A helical minibinder against a BON domain-containing protein

The surface that this binder covers, on a BON domain-containing protein from Pseudomonadota, is made of strands, their neighbouring loops and a stretch of loop at the end of the target sequence. It is rich in acidic side chains, with aromatic and other nonpolar groups among them. The binder has 78 residues and meets this surface with two helices.

The target sequence is: MDFFKNESEALTIGELSIENRLDRVSLYGSIDLTHDAEGLALALRLKGILDGVVSVLEGDKAAGVLPDKITVAATDDVENPFG

The starting binder sequence is: SEMERKLRKYIEYLRSNLRKKAQLAVNLKRALREARERGSGEQPEIARQLEEAKTAVKTFAVKRAIAHEALAEVKASQ

The two are predicted to dock like this:
Amino acid sequence: MDFFKNESEALTIGELSIENRLDRVSLYGSIDLTHDAEGLALALRLKGILDGVVSVLEGDKAAGVLPDKITVAATDDVENPFG
Amino acid sequence: SEMERKLRKYIEYLRSNLRKKAQLAVNLKRALREARERGSGEQPEIARQLEEAKTAVKTFAVKRAIAHEALAEVKASQ
């Protein structure tokens, strides 16, 4: 996933949705990291996602282009364009 | 293109509904836990609603994946 660069990217880990946008990465829903090998696998996937997000944010901070705080637009209801 | 514009809107529609259903499932998980703690007779209905919400989450997530593929194909054809 090309974090903060492609607003059409999304994925699901368990029941947790991860959506890429230009101004944010949204994580919502729920996930159980059970105490077994499946929980480890899910935790490793989530860690990889967060490591990628942190890498981009740290890089932008070091380059002096990371704002301290932005205003995020509220999500409106959207009608189905196909009916 | 017109199709690209419609697909982008459709993806936002799917994202909006997926977020709503995911939040509903989270709320129902909490409600079910609370109903169990007080021994409420509401447990079976809350559990049924939770399973419906989980199914809706899966359905919207599948549609979102398909819509992303369709958008990528439309963009590649332009």

All structures and outcomes here are computed, so each change in binding is a prediction rather than a measurement. Every trial is made on, and compared with, the best design so far, called the reference.

The first trial, K20S, leaves the ranking about where it was. Binder K20, on the first helix, forms a salt bridge with target D77, whereas serine makes no lasting contact. Binder R19 meanwhile gains a hydrogen bond to target S26. Either the ion pair contributes little, as is common for those exposed to water, or the new bond offsets its loss.

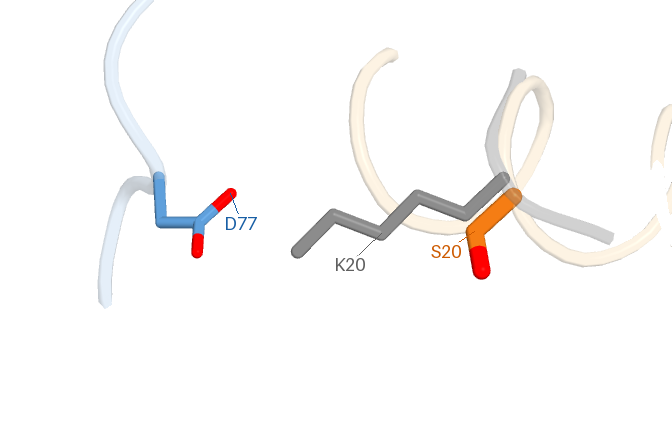
K20S is shown beside target D77, with the old side chain in gray, the new one in orange and the target in blue. Each close-up shows one of several predicted models, with close polar atoms joined by dashes; the description keeps to bonds found in a majority of the models.

With H68F, the design ranks far better. On the second helix, histidine lies against target S8 and E9 and hydrogen-bonds to the backbone of S8. Phenylalanine keeps only the packing on S8, and binder R15 and R64 also lose contacts, so the contacts do not explain the gain. Possibly a nonpolar ring is cheaper to withdraw from water here. H68F is carried forward in the new reference.

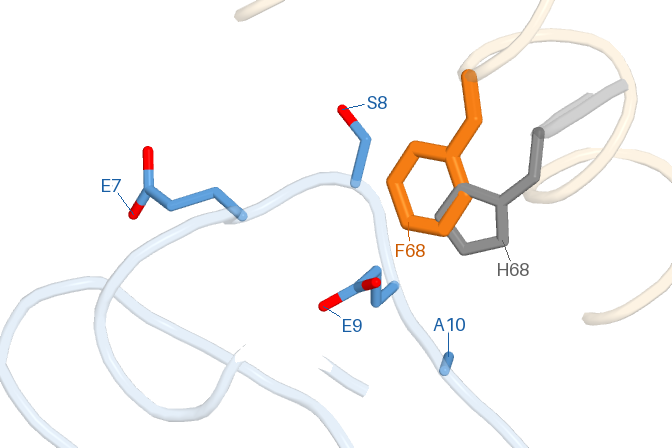
H68F is shown with target E7, S8, E9 and A10.

E12Y and V26S together make the modelled interaction much weaker. Binder E12 pairs with target R21 and rests on target V78; tyrosine loses the salt bridge and only grazes the valine. Binder V26 sits against target G29, while the smaller serine just brushes target S30. Losing the charge pair is a plausible cause, but the two mutations cannot be separated.

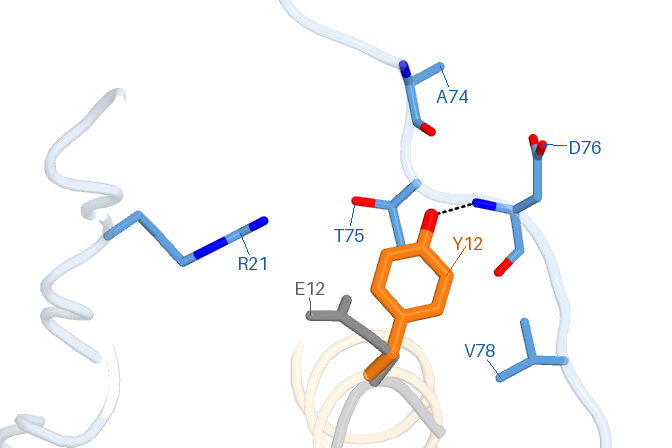
E12Y is shown with target R21, V78 and nearby residues.

Y13R is expected to give a weaker binder. The tyrosine lies along target V78, E79 and N80, and arginine finds no stable partner there, despite the acidic neighbourhood. Binder M3, K6 and L7 also lose their hold on target F82. This suggests that a ring at position 13 helps to seat the whole end of the target against the first helix.

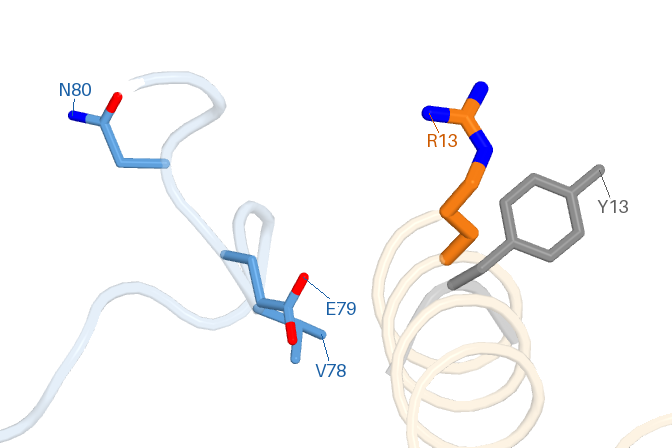
Target V78, E79 and N80 accompany Y13R.

R8G makes no appreciable difference to the score. In the reference, binder R8 has only a glancing contact with target E7, and glycine has none, so there is apparently little to lose. Elsewhere the changes are mixed: binder K6 reaches target P81 and binder R19 bonds to target S26, but binder E12 approaches the like charge of target E7.

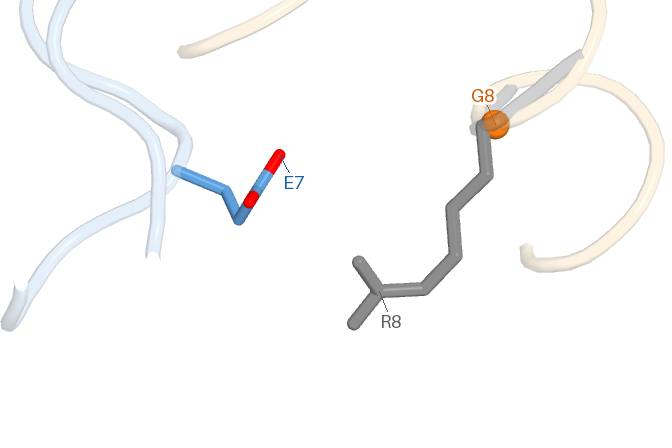
R8G is shown beside target E7.

The L18F variant ranks far worse. Binder L18 lightly touches target S17, E19 and Y28, all on strands. With phenylalanine the complex cannot be modelled reliably, so there are no new contacts to interpret. One possibility is that a broad, rigid ring does not fit the space that leucine occupies.

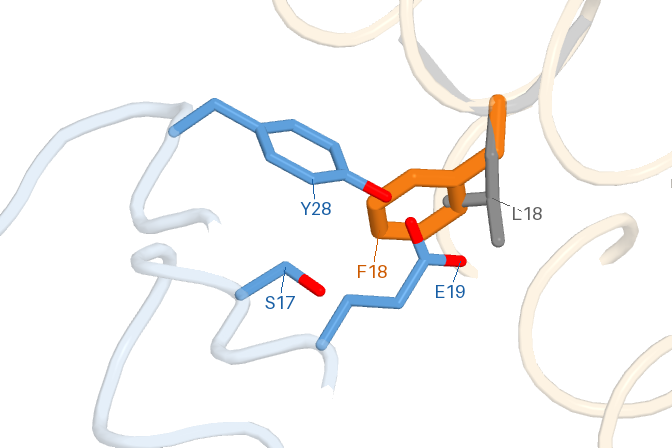
L18F is shown with target S17, E19 and Y28.

The modelled interface deteriorates with Y10E. Binder Y10 lies against target N80, P81 and F82, and glutamate keeps none of these contacts. Binder Y13 also loses touch with target E79, and extra packing by binder K54 and F68 does not compensate. A carboxylate is probably a poor substitute for a ring beside proline and phenylalanine, especially on an already acidic target.

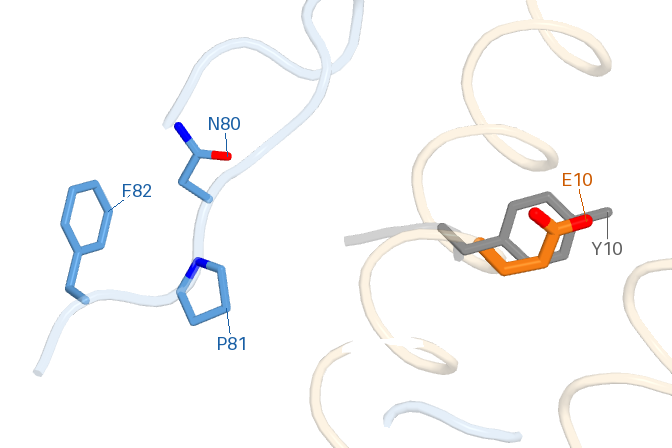
Y10E is shown with target N80, P81 and F82.

The pair Y13F and K29S is inferior by the score. Phenylalanine preserves the packing of binder Y13 on target V78, E79 and N80. Serine, however, gives up both the salt bridge from binder K29 to target E15 and its hydrogen bond to target S30. The contacts point to the lysine as the likelier loss, although a role for the tyrosine hydroxyl is not excluded.

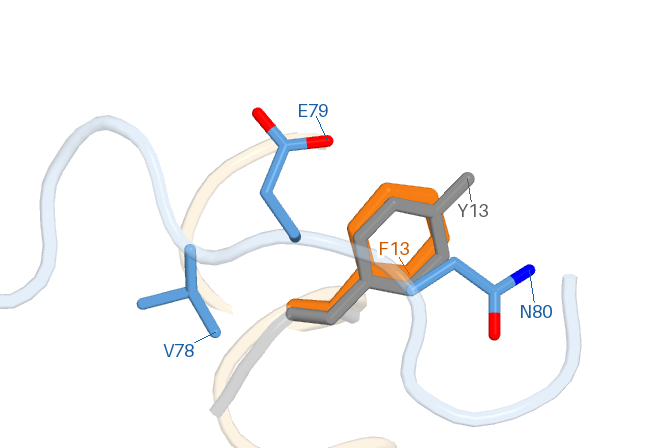
Y13F is shown with target V78, E79 and N80.

Combining V26T with L71H weakens the modelled interaction. Threonine, similar in shape to valine but polar, exchanges packing on target G29 for a hydrogen bond to its backbone. At binder position 71, leucine and histidine alike only skim target S8. A new hydrogen bond must repay the cost of stripping water from both partners and may not do so here, though either mutation could be responsible.

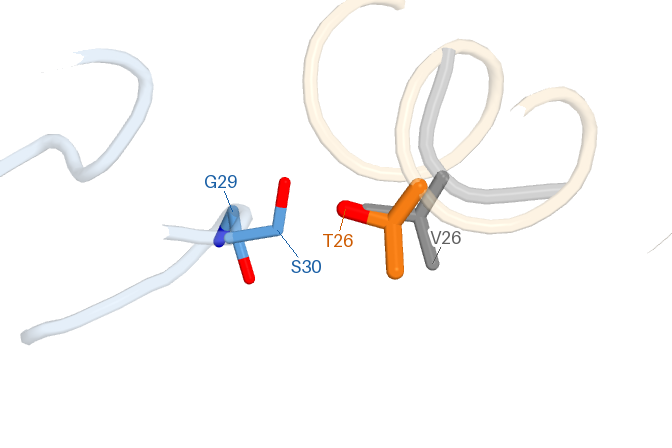
Target G29 and S30 are drawn beside V26T.

A design carrying M3Y and R15M ranks worse. Tyrosine at binder position 3 still meets target F82, although binder L7 no longer does. Binder R15 hydrogen-bonds to the backbone of target E7 and lies against target E19 and R21; methionine retains only the contact with E19. Removing a positive charge from beside target R21 might seem helpful, but the lost backbone bond or the disturbance around F82 may outweigh that relief.

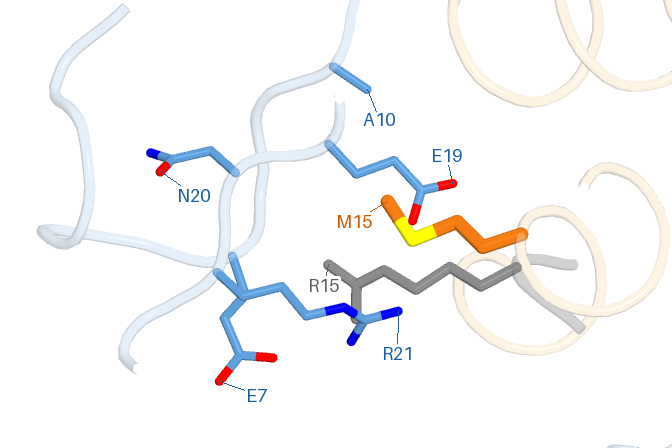
R15M is shown with target E7, A10, E19, N20 and R21.

R64I makes the modelled interaction much weaker. From the second helix, binder R64 forms a salt bridge with target E19, and the shorter, uncharged isoleucine makes no persistent contact. Binder R15 gains a bond to the backbone of target N20 and binder F68 reaches target E7, without making up the difference. The likely reading is that target E19 needs a positive partner in the complex.

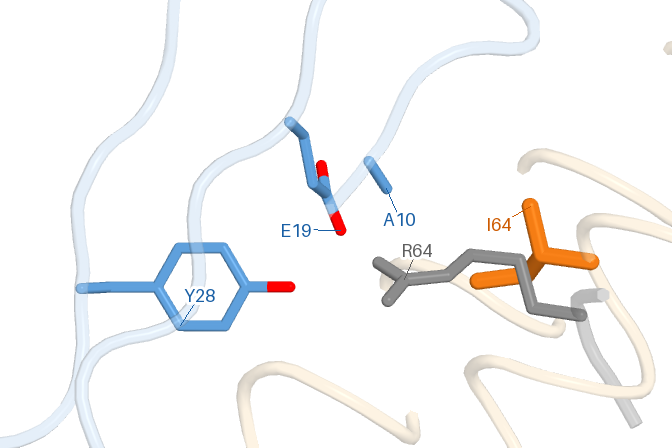
R64I is shown with target A10, E19 and Y28.

The Y10I variant is expected to be a weaker binder. Isoleucine loses the tyrosine's contacts with target N80, P81 and F82, and binder M3, K6 and L7 part from F82 as well. Since an acidic and a nonpolar replacement both fall short, the position seems to call for the reach and flat face of an aromatic side chain.

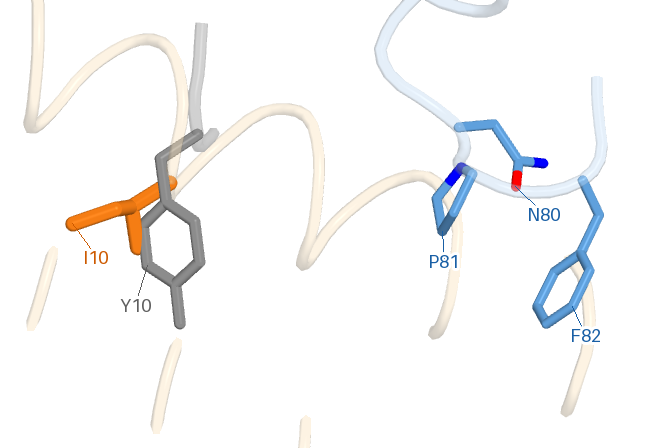
Target N80, P81 and F82 accompany Y10I.

K9W ranks about level with the reference. Tryptophan keeps the lysine's contact with target P81 and adds a hydrogen bond to the backbone of target E79. Binder S16 and K54 gain some packing, while binder M3 leaves target F82. The added contacts bring no clear net benefit, and the mutation is not kept.

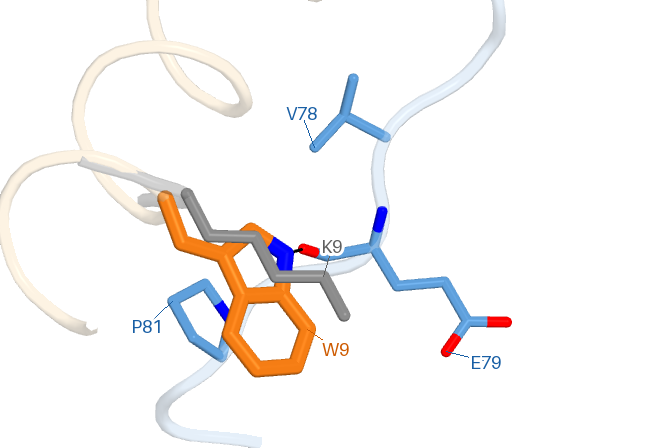
K9W is shown with target V78, E79 and P81.

With R19I and L71Q, the modelled interface deteriorates. Isoleucine rests on target Y28 as the arginine does, and glutamine turns a faint contact with target S8 into a hydrogen bond. Neither local change explains the result. The cost may lie farther off: although binder R64 gains a bond to target Y28, binder M3 loses target F82 and binder R15 loses its bond to the backbone of target E7.

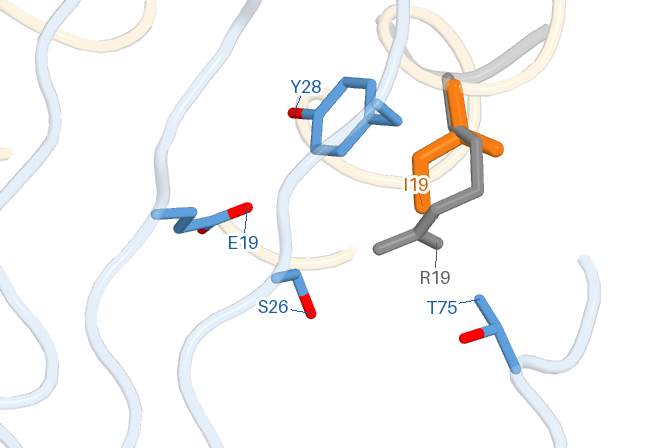
R19I is shown with target E19, S26, Y28 and T75.

R15Y together with A22L is inferior by the score. Tyrosine preserves the packing of binder R15 on target E19 and R21, but not the bond to the backbone of target E7. Binder A22 touches only target Y28, whereas leucine spreads over target E15, L16, S17, Y28 and G29. Other contacts appear too, but the salt bridge from binder K54 to target E15 breaks. The added packing may not repay the lost polar contacts, though neither mutation is tested alone.

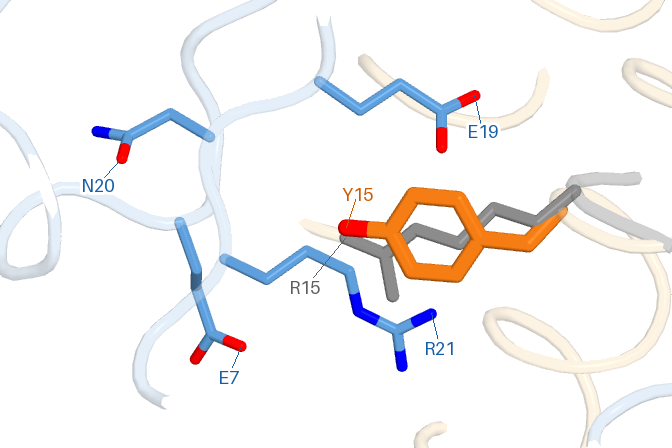
R15Y is shown with target E7, E19, N20 and R21.

The modelled interaction gets stronger with K9Q and K54R. Glutamine stays against target P81, as the lysine does, and adds a hydrogen bond to the backbone of target E79. On the second helix, arginine keeps the salt bridge to target E15 and also packs against that residue, as suits its broad charged group. Binder K6 gains target P81, and binder R19 bonds to target S26. Tryptophan makes a similar backbone bond without benefit, which hints at a role for R54 but does not isolate it. Both mutations join H68F in the reference.

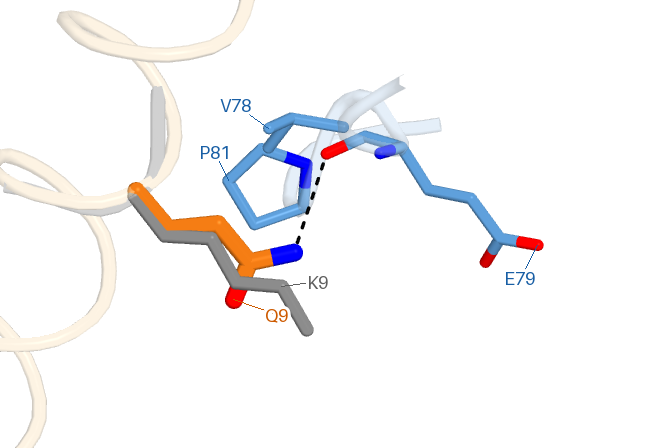
K9Q is shown with target V78, E79 and P81.

L18K is superior by the score. Like leucine, lysine lies against target Y28, but it also forms a salt bridge with target E19. Its slender, flexible chain presumably fits where phenylalanine may not, and delivers a charge to the acid. Binder R64 gives up its own bridge to E19 and bonds instead to the backbone of target E7 and S8, while binder F68 gains contact with E7. Binder R15 leaves target E19, and binder R19 loses its bond to target S26. L18K is carried forward.

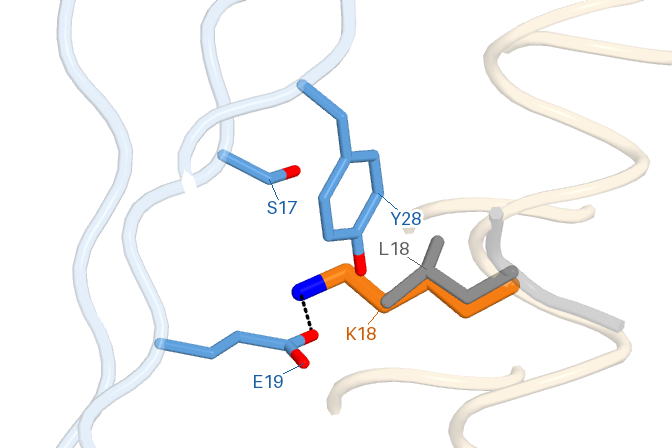
L18K is shown with target S17, E19 and Y28.

M3L leaves the modelled interaction essentially unchanged. Methionine and leucine both lie against target F82, and no other contacts shift. This position at the start of the first helix appears to accept either nonpolar side chain.

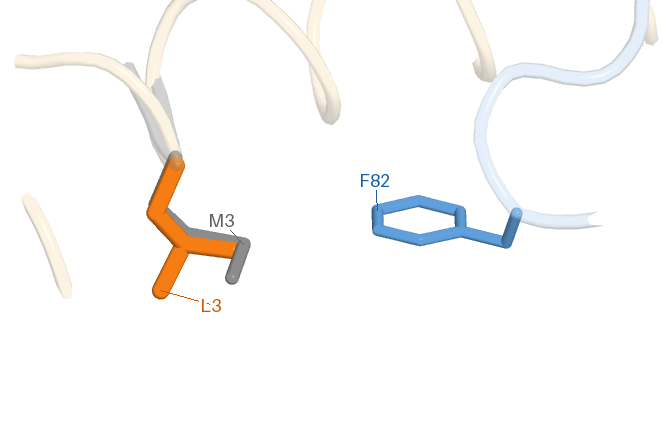
M3L is shown beside target F82.

R64I, now made on the reference that carries K18, ranks about the same. Isoleucine loses the arginine's hydrogen bonds to the backbone of target E7 and S8 and forms nothing lasting in their place. The same mutation is very costly when binder R64 supplies the salt bridge to target E19. With binder K18 in that role, the arginine appears dispensable, so the worth of a side chain depends on what its neighbours already provide. The reference stays as it is.

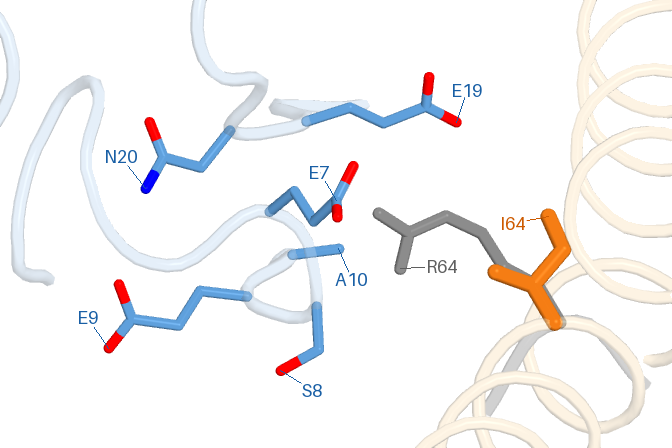
R64I is shown with target E7, S8, E9, A10, E19 and N20.

The best design overall carries K9Q, L18K, K54R and H68F. It ranks far better than the start, and its interface is predicted with confidence.

Its sequence is: SEMERKLRQYIEYLRSNKRKKAQLAVNLKRALREARERGSGEQPEIARQLEEARTAVKTFAVKRAIAFEALAEVKASQ

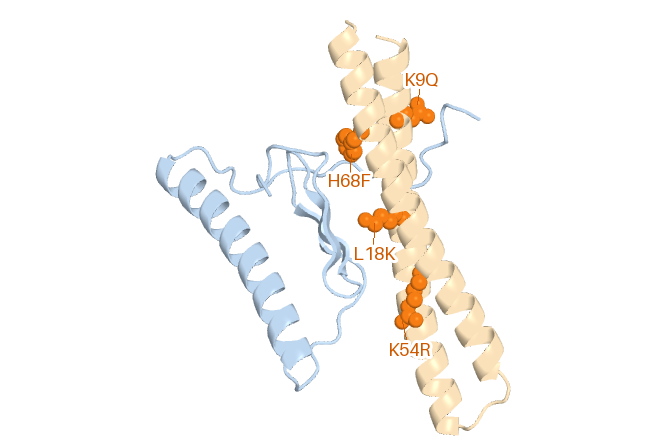
The whole final complex is shown with the target in pale blue, the binder in pale orange and the side chains that differ from the start as orange spheres.

The predictions favor a binder that gives target E19 a positive partner, preferably lysine at binder position 18, with arginine at 64 important when that lysine is absent. They favor phenylalanine over histidine at binder position 68, beside target S8, and aromatic rings at binder positions 10 and 13, along the target loop from V78 to F82. Paired mutations give less direct support for binder R54 against target E15, binder Q9 and R15 as donors to the target backbone, binder E12 opposite target R21, and the retention of binder V26 and K29. Binder positions 3, 8, 9 and 20 tolerate the single substitutions tried.

The changes to avoid, by the same predictions, are a bulky ring at binder position 18, loss of the ring at 10 or 13, and any that leaves target E19 without a countercharge. Extra hydrogen bonds or broader packing alone do not assure a stronger modelled interaction. What this target appears to want is well-placed positive charge over its strands and aromatic surface along its terminal loop.